Changing a minibinder against 2-dehydropantoate 2-reductase

An arginine projects from a helix of the target, 2-dehydropantoate 2-reductase from Actinomycetes, and hydrogen-bonds to the backbone of a loop in the starting 91-residue minibinder. Nearby lie a hydrophobic stretch of strand and several more charged residues. All complexes here are computer models, and every binding outcome is predicted from them, not measured.

Target sequence: MTPQYTIVGAGAIGGTLAVHLQLGGADVHLVDADEEHVAAVRERGFRIETPDGPVSARPAISTPDDAPERLGAVLLAVKAQATDTAAAWIAPRLAVDGWVVSMQNGLNESTIAEHVGADRTVAAFVDLFADVVGPGVVRDGGIGDIALGEFAGGSSPRVEALARDLHHWGTPIVSDNVPGFLWSKLGFGAMLVATALADEDMGDLIDRHRTGMHALVREVLTVATAEGITLERFDAFTPEAYLTPGTAAPDTATTRDSSAPDTATDGLVTWLGAQTKKRSGIWRDIAVRGRRTEVPTQYQPVLDAAERHGIPTPLLSWLVDRITALETHAIAMDEAHLAELDRLAAA

Starting binder: MKEFETLEEALEFVKEYLYENFEDEEEAEKRFEELKEEAEKLKEEDDEDEIAYVVTYYSDDYETLVLYYKDVMFIVYISDGDDENGFAKFD

Computed backbone of the complex, before any changes:
């Protein structure tokens, strides 16, 4: 029996998708390598604590060794660094009319397409605020935008069907420009990554270090433009504002001017200050969990694209190097790192 | 996952774990008493004890202790000082 949807990776994103798809009437099978997690879901179901109360379902779940032999529609929700291994596992099991959608952060579609072919690859942008808080349990902080589309662009019956099956949860749109959301999130994400260099709140660090932050975002988004991407807005982030360098200061003003990047950052800082979480997941990986981040893997495609286009990304390269040094405890968190970012940006 | 023959044994482990892992002993006591009160109500309802299971877990944003008893799951959030503290129950 081939499930309608197979979800590979039963973490915060994959588990949440499985519950909502199944409650909407879809036939769902989860696959996860964590035997304790699999056993918990088999015994007690998958549970989500949402702002509107608890939600649960009992999706079928297995390890990769026990998974269905044939896969139809695959929703890939593993961490970025596991994408190549998961795609290699999916490819020989994928039905003739099967396909894979990346529900992951970052740019994973090219890696998936190398294994299953571009014509069987679908793109998604999922802005989900959720965390695994126990075996088979997710705490849902809410969902933002969802956008779905073909890897090659445009819509299709399979994209429309997935959007319909998800509509009761997130009201997804079918977009001919999913890369625009993904690249915009990488641009915004670079600022959040930089805030992890210091042990302070994200909004405060962004506000104090605008010179470095704006130049960093511009590096990422310049690469997106060279890739032919039209950037999309999401949350409080206005990506197009960062492609314009700061304007000349007003003749009589003594404070930060109203340039496009400064205006956009004013709104972003206000929005970040209103969020319950003041620190990034990157900061938490390092400072609380003592573990490696997704940052090197997540930004490698940006660095690769930059090289192909002959675009220098000294700030992004520096940032990835600094995060790696934090992960290994070669350096400590210190706002001086952000002052260095400012100096590099001004040079 | 640790198994305990009785709720009392599980609660002894839970108490010790929460006191070691909360920085604030008053918060540890509050969360323990809340969990204990709710779990003991289940024991009272059926007059029988059952195997209890305890799992400790780390996520991206949370440190938690989970008690499974009589098909009810209790979660204590041992957060890192973020805005999330508390106790949740799933029947």
């Amino acid at each position: 029996m081939t499930p309608q949807y197979t979800i590979v990776g039963a973490g915060a994103i994959g588990g949440t998708l499985a519950v909502h798809l199944q409650l909407g009437g879809a036939d769902v099978h989860l696959v996860d390598a964590d035997e304790e997690h699999v056993a918990a879901v088999r015994e007690r179901g998958f549970r989500i604590e949402t702002p509107d109360g608890p939600v649960s379902a009992r999706p079928a779940i297995s390890t990769p060794d026990d998974a269905p032999e044939r896969l139809g529609a695959v929703l890939l929700a593993v961490k970025a660094q596991a994408t190549d291994t998961a795609a290699a596992w999916i490819a020989p099991r994928l039905a003739v009319d099967g396909w894979v959608v990346s529900m992951q952060n970052g740019l994973n579609e090219s890696t998936i397409a190398e294994h299953v072919g571009a014509d069987r690859t679908v793109a998604a942008f999922v802005d989900l605020f959720a965390d695994v808080v126990g075996p088979g349990v997710v705490r849902d902080g809410g969902i933002g935008d969802i956008a779905l589309g073909e890897f090659a662009g445009g819509s299709s019956p399979r994209v429309e069907a997935l959007a319909r099956d998800l509509h009761h949860w997130g009201t997804p749109i079918v977009s001919d420009n999913v890369p625009g959301f993904l690249w915009s999130k990488l641009g915004f994400g670079a600022m959040l990554v930089a805030t992890a260099l210091a042990d302070e709140d994200m909004g405060d660090l962004i506000d104090r270090h605008r010179t470095g932050m704006h130049a960093l975002v511009r590096e990422v988004l310049t690469v997106a433009t060279a890739e032919g991407i039209t950037l999309e807005r999401f949350d409080a982030f206005t990506p197009e504002a960062y492609l314009t360098p700061g304007t000349a200061a007003p003749d009589t003003a003594t404070t930060r001017d109203s340039s496009a990047p400064d205006t956009a950052t004013d709104g972003l800082v206000t929005w970040l200050g209103a969020q319950t979480k003041k620190r990034s997941g990157i900061w938490r990986d390092i400072a609380v969990r003592g573990r490696r981040t997704e940052v090197p893997t997540q930004y490698q495609p940006v660095l690769d694209a930059a090289e192909r286009h002959g675009i220098p990304t000294p700030l992004l390269s520096w940032l990835v190097d600094r995060i790696t040094a934090l992960e290994t405890h070669a350096i400590a968190m210190d706002e001086a790192h952000l002052a260095e970012l400012d100096r590099l940006a001004a040079a | 996952m640790k198994e305990f023959e009785t709720l009392e044994e599980a609660l002894e482990f839970v108490k010790e774990y929460l006191y070691e892992n909360f920085e604030d002993e008053e918060e540890a006591e509050k969360r323990f008493e809340e969990l204990k009160e709710e779990a003991e109500k289940l024991k009272e309802e059926d007059d029988e004890d059952e195997i209890a299971y305890v799992v400790t877990y780390y996520s991206d944003d949370y440190e938690t202790l989970v008690l499974y008893y009589k098909d009810v799951m209790f979660i204590v959030y041992i957060s890192d000082g973020d805005d999330e503290n508390g106790f949740a129950k799933f029947d």

Each step alters the incumbent, the best design so far, and is compared with it.

Step 1. Q: What does Y57F+Y68M do? A: It comes out about level in the prediction, so the starting design stays. Binder Y57, on strand 2, rests against target V132, V133 and G134, while Y68, on strand 3, lies against target R44. The changes remove a hydroxyl and replace a ring with a flexible chain, but the variant cannot be placed reliably, leaving its contacts unknown.

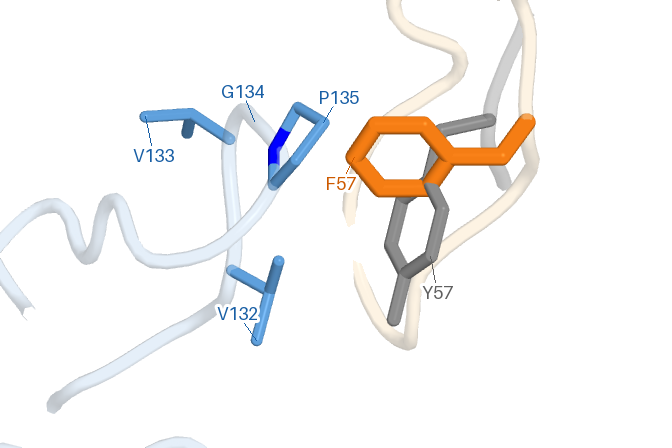
Y57F beside target V132, V133, G134 and P135, with the old side chain gray, the new one orange and target residues blue. The close-ups each come from a single predicted structure, whose polar contacts are dashed; a bond that most other predictions lack is treated as absent in the text.

Step 2. Q: How does V55Q+F87L fare? A: Predicted affinity is about unchanged, and neither change is kept. On strand 2, binder V55 sits against target P135, whereas the polar glutamine only grazes P135 and E36. Position 87, on strand 5, has no lasting target contact either way. Small gains elsewhere, such as binder Y58 meeting target R289, may offset losses at target R47 and I48.

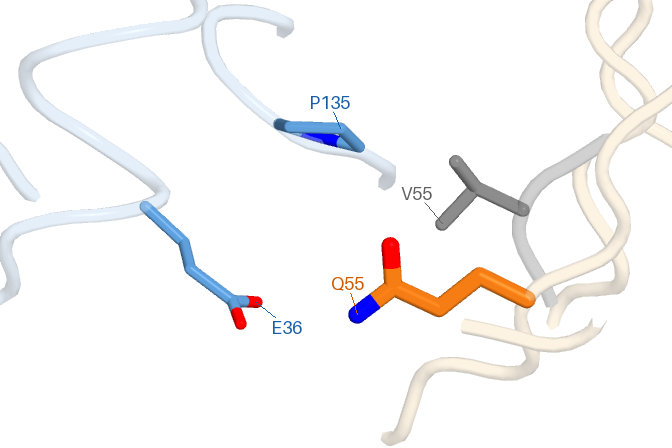
V55Q with target E36 and P135.

Step 3. Q: What about S59H? A: It is predicted to bind more weakly, so serine stays. This binder loop residue hydrogen-bonds to the backbone of target V132 and, through its own backbone, to R289. The variant's position is uncertain, but a bulky ring may not fit where a small hydroxyl does.

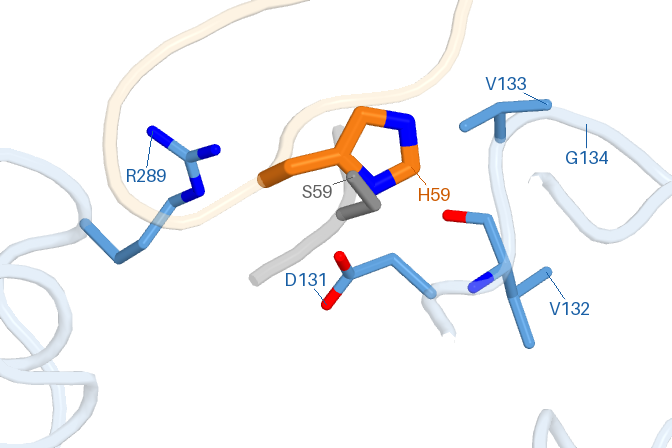
S59H, laid onto the incumbent's pose, with target D131, V132, V133, G134 and R289.

Step 4. Q: What follows from Y62F+I75E? A: The pair scores below the incumbent and is dropped. Binder Y62, in the same loop, leans on target D131, V133 and R139, and I75, on strand 4, just brushes V133 and V137. Losing the hydroxyl or putting a charge near those valines could be costly, but the changes come together and yield no dependable model.

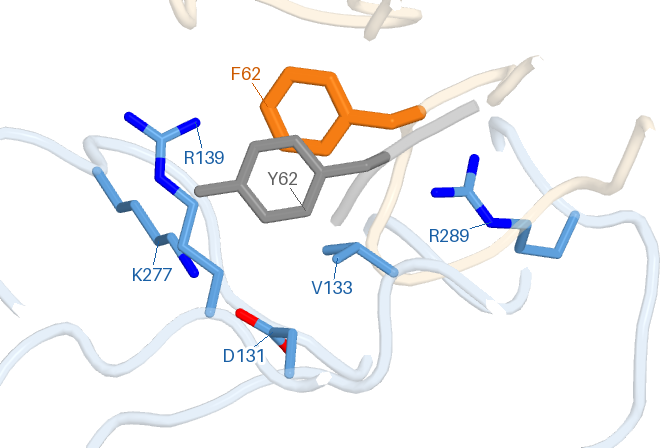
Y62F, laid onto the incumbent's pose, with target D131, V133, R139, K277 and R289.

Step 5. Q: How does Y57I+D60Y compare? A: It comes out behind in the prediction and is set aside. Binder Y57 gives up the ring that covers target V132 to G134. In the loop, D60 gives up the charge that pairs with target R291, though that charge also sits near the acidic D131 and D285. Either loss might matter, and the new arrangement is unresolved.

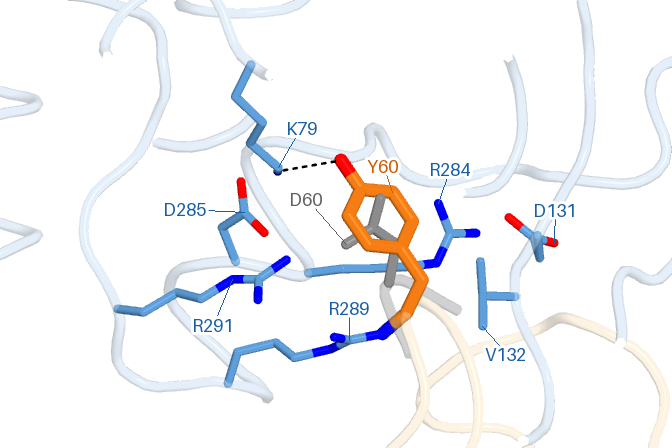
D60Y with target K79, D131, V132, R284, D285, R289 and R291.

Step 6. Q: What happens with D61E+F90L? A: The pair is expected to enhance affinity and becomes the incumbent. Binder D61 forms salt bridges with target K277 and R284 but lies near the like-charged D131. The longer glutamate keeps the R284 bridge, gives up K277, reaches F129 and makes backbone hydrogen bonds to D131 and R289. Its extra reach may ease the repulsion. On strand 5, leucine keeps the phenylalanine's contacts with target E49 and P54 while releasing R47 and I48. This step cannot divide the credit.

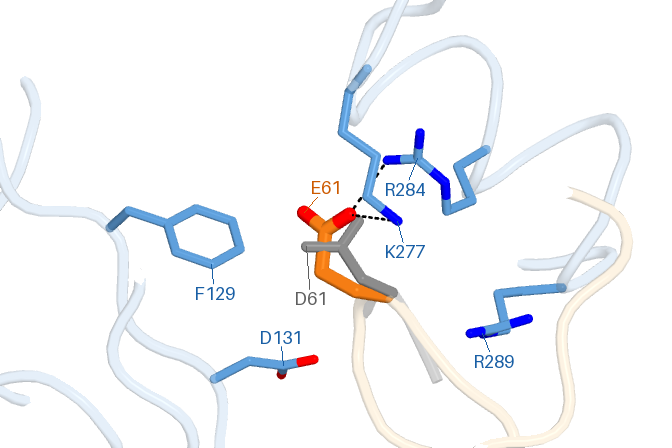
D61E with target F129, D131, K277, R284 and R289.

Step 7. Q: What is the effect of D60E+E63P? A: The variant is predicted to bind far more weakly and is discarded. In the incumbent, binder D60 bridges target K79 and R291 and makes backbone hydrogen bonds to D131 and R289. E63, on strand 3, hardly reaches R289. A longer acid could upset that network, or proline could distort the strand, but no trustworthy placement shows which.

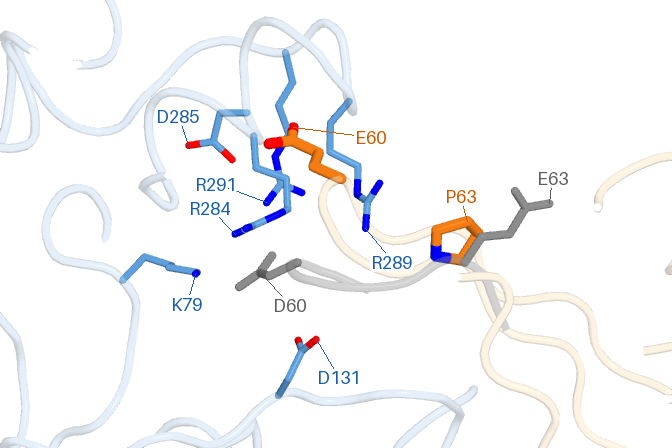
D60E+E63P, laid onto the incumbent's pose, with target K79, D131, R284, D285, R289 and R291.

Step 8. Q: What does V55Q do alone? A: It scores far below the incumbent, so valine stays. Binder V55 offers target P135 a nonpolar surface, and the variant has no well-defined position. The same change is tolerated in step 2, alongside F87L and before D61E+F90L, so its cost apparently depends on the rest of the binder.

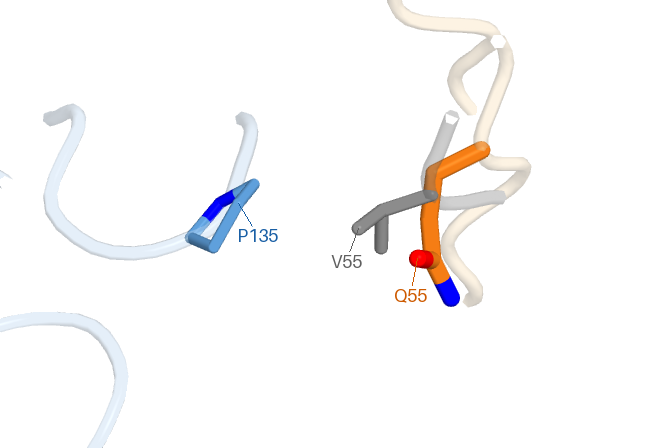
V55Q with target P135.

Step 9. Q: How does S79N turn out? A: It comes out ahead in the prediction and is carried forward. Neither residue at this binder loop position holds a steady contact with the target. Elsewhere, binder Y62 gains contact with target D131 but loses a hydrogen bond to R139, and E61 leaves target F129. These shifts do not clearly explain the gain.

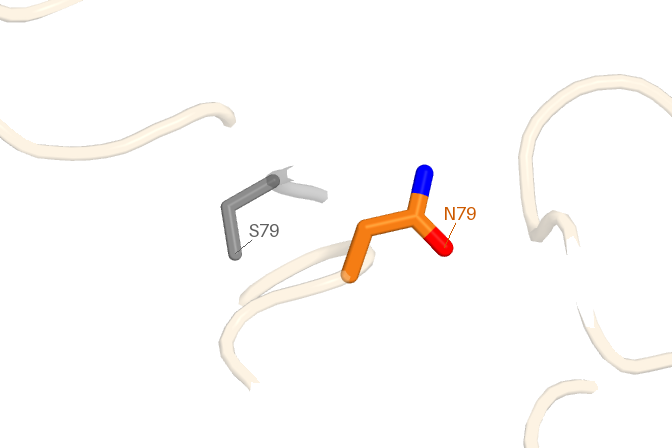
S79N, with no target residue close enough to draw.

Step 10. Q: What comes of Y53E+Y58E? A: The design is predicted to bind more tightly and takes over as incumbent. Both positions lie on binder strand 2. Y53 has no lasting target contact, but E53 forms a salt bridge with target R44, despite the nearby E43. Y58 lies against target R289, and E58 adds a salt bridge to that contact. Matching acids to arginines plausibly helps, though neither change is tested alone.

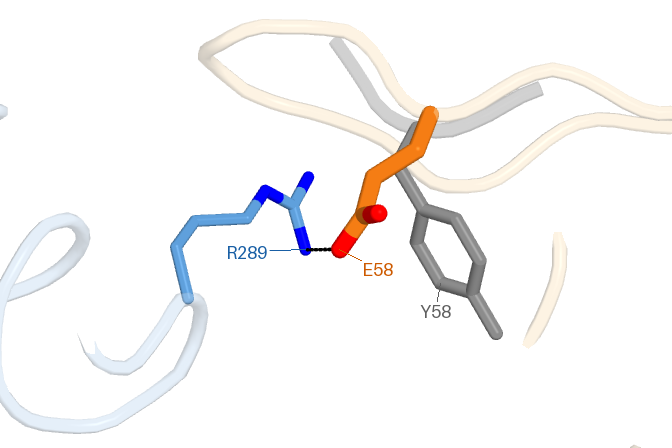
Y58E with target R289.

Step 11. Q: And D71N? A: It scores about even with the incumbent, which stays. Binder D71, in a loop, holds target R47 through a salt bridge and a backbone hydrogen bond, while neutral asparagine only skims it. That pairing seems to add little, perhaps because water competes for it.

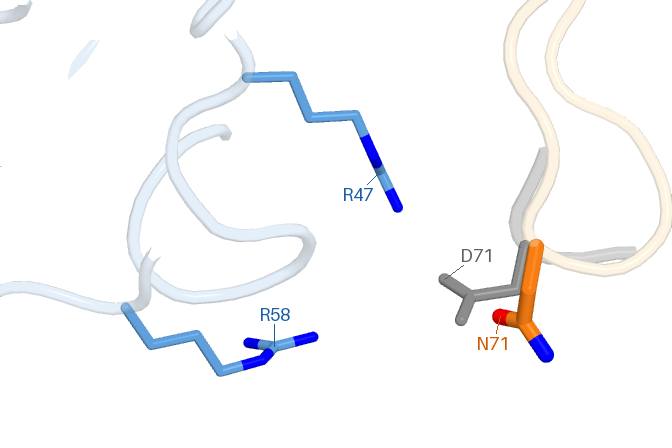
D71N with target R47 and R58.

Step 12. Q: Where does T56V land? A: It is expected to reduce affinity sharply and is not kept. Neither side chain, on binder strand 2, steadily touches the target, so contacts do not explain the result. The threonine hydroxyl may support the binder's own structure.

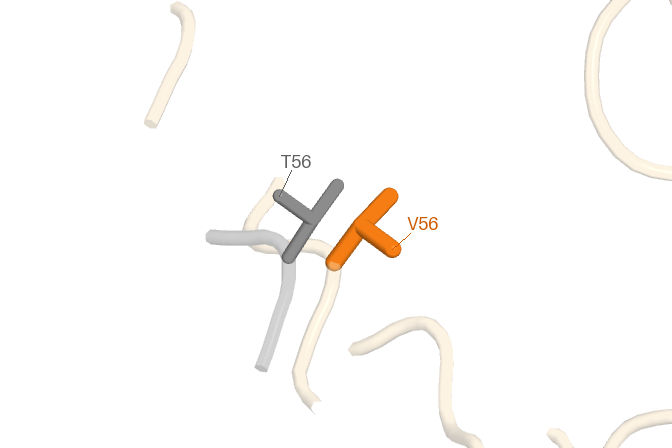
T56V, with no target residue close enough to draw.

Step 13. Q: What does L90F do? A: It falls far behind in the prediction, and leucine stays. Binder L90 now touches target R47, E49 and P54, and phenylalanine adds I48 and V137. However, binder D71 loses its backbone hydrogen bond to target R47, and M73 loses contact with R44. The larger ring may displace its neighbours, which suggests that F90L contributes in step 6.

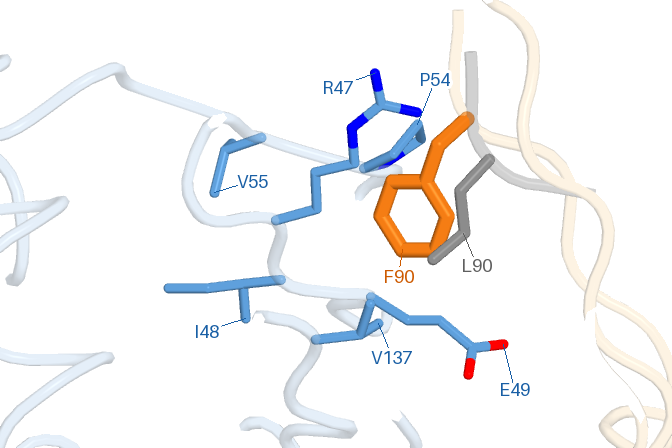
L90F with target R47, I48, E49, P54, V55 and V137.

Step 14. Q: How does M73L fare? A: It scores above the incumbent and is kept. On strand 4, binder M73 touches target R44, R47 and V137, and leucine retains only R47 and V137. Binder L90 also trades its packing against R47 for a backbone hydrogen bond to it. A shorter, less flexible side chain may settle this patch more neatly.

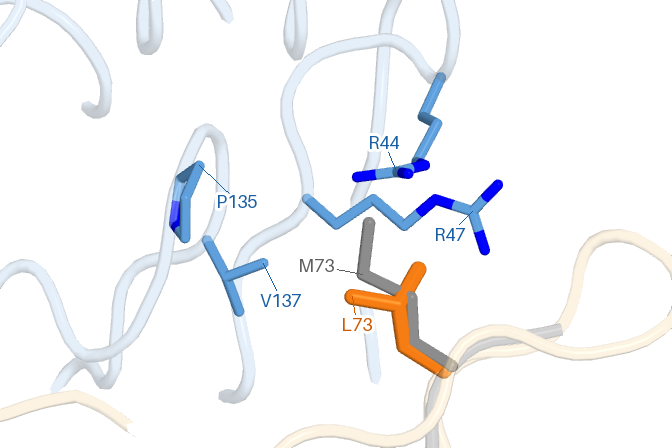
M73L with target R44, R47, P135 and V137.

The best design overall carries Y53E+Y58E+D61E+M73L+S79N+F90L. It is predicted to bind far more tightly than the start, with a confidently modeled interface.

Final binder: MKEFETLEEALEFVKEYLYENFEDEEEAEKRFEELKEEAEKLKEEDDEDEIAEVVTYESDEYETLVLYYKDVLFIVYINDGDDENGFAKLD

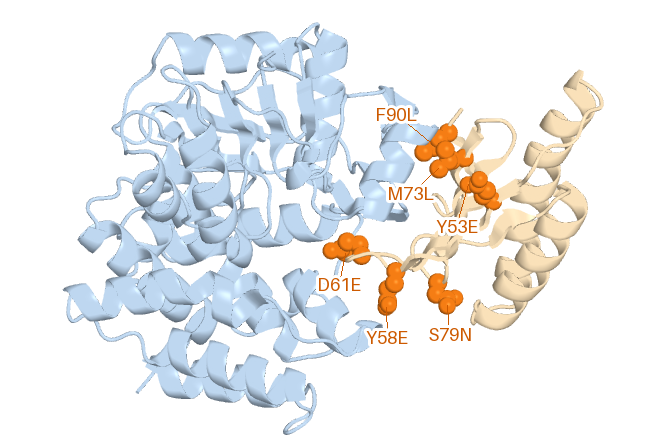
The whole final complex, with the target pale blue, the binder pale orange and side chains that differ from the start as orange spheres.

For this target, the predictions favor acidic side chains facing its arginines: binder E53 at R44, E58 at R289, D60 at R291 and E61 at R284. The acid at binder position 71 appears optional. The loop holding them in the middle of the site also uses a small S59 and an aromatic Y62 beside target D131 and V133. Binder V55 and Y57 cover the hydrophobic stretch from target V132 to P135, and Y77 hydrogen-bonds to target E49. Leucine is preferred at binder positions 73 and 90, around target R47, V137 and P54.

The models argue against histidine at 59, phenylalanine at 90 and, in at least one background, glutamine at 55. They also disfavor Y62F+I75E, Y57I+D60Y and D60E+E63P, though only as pairs. Away from the contact surface they prefer binder T56 and N79, so even positions that do not touch the target deserve care.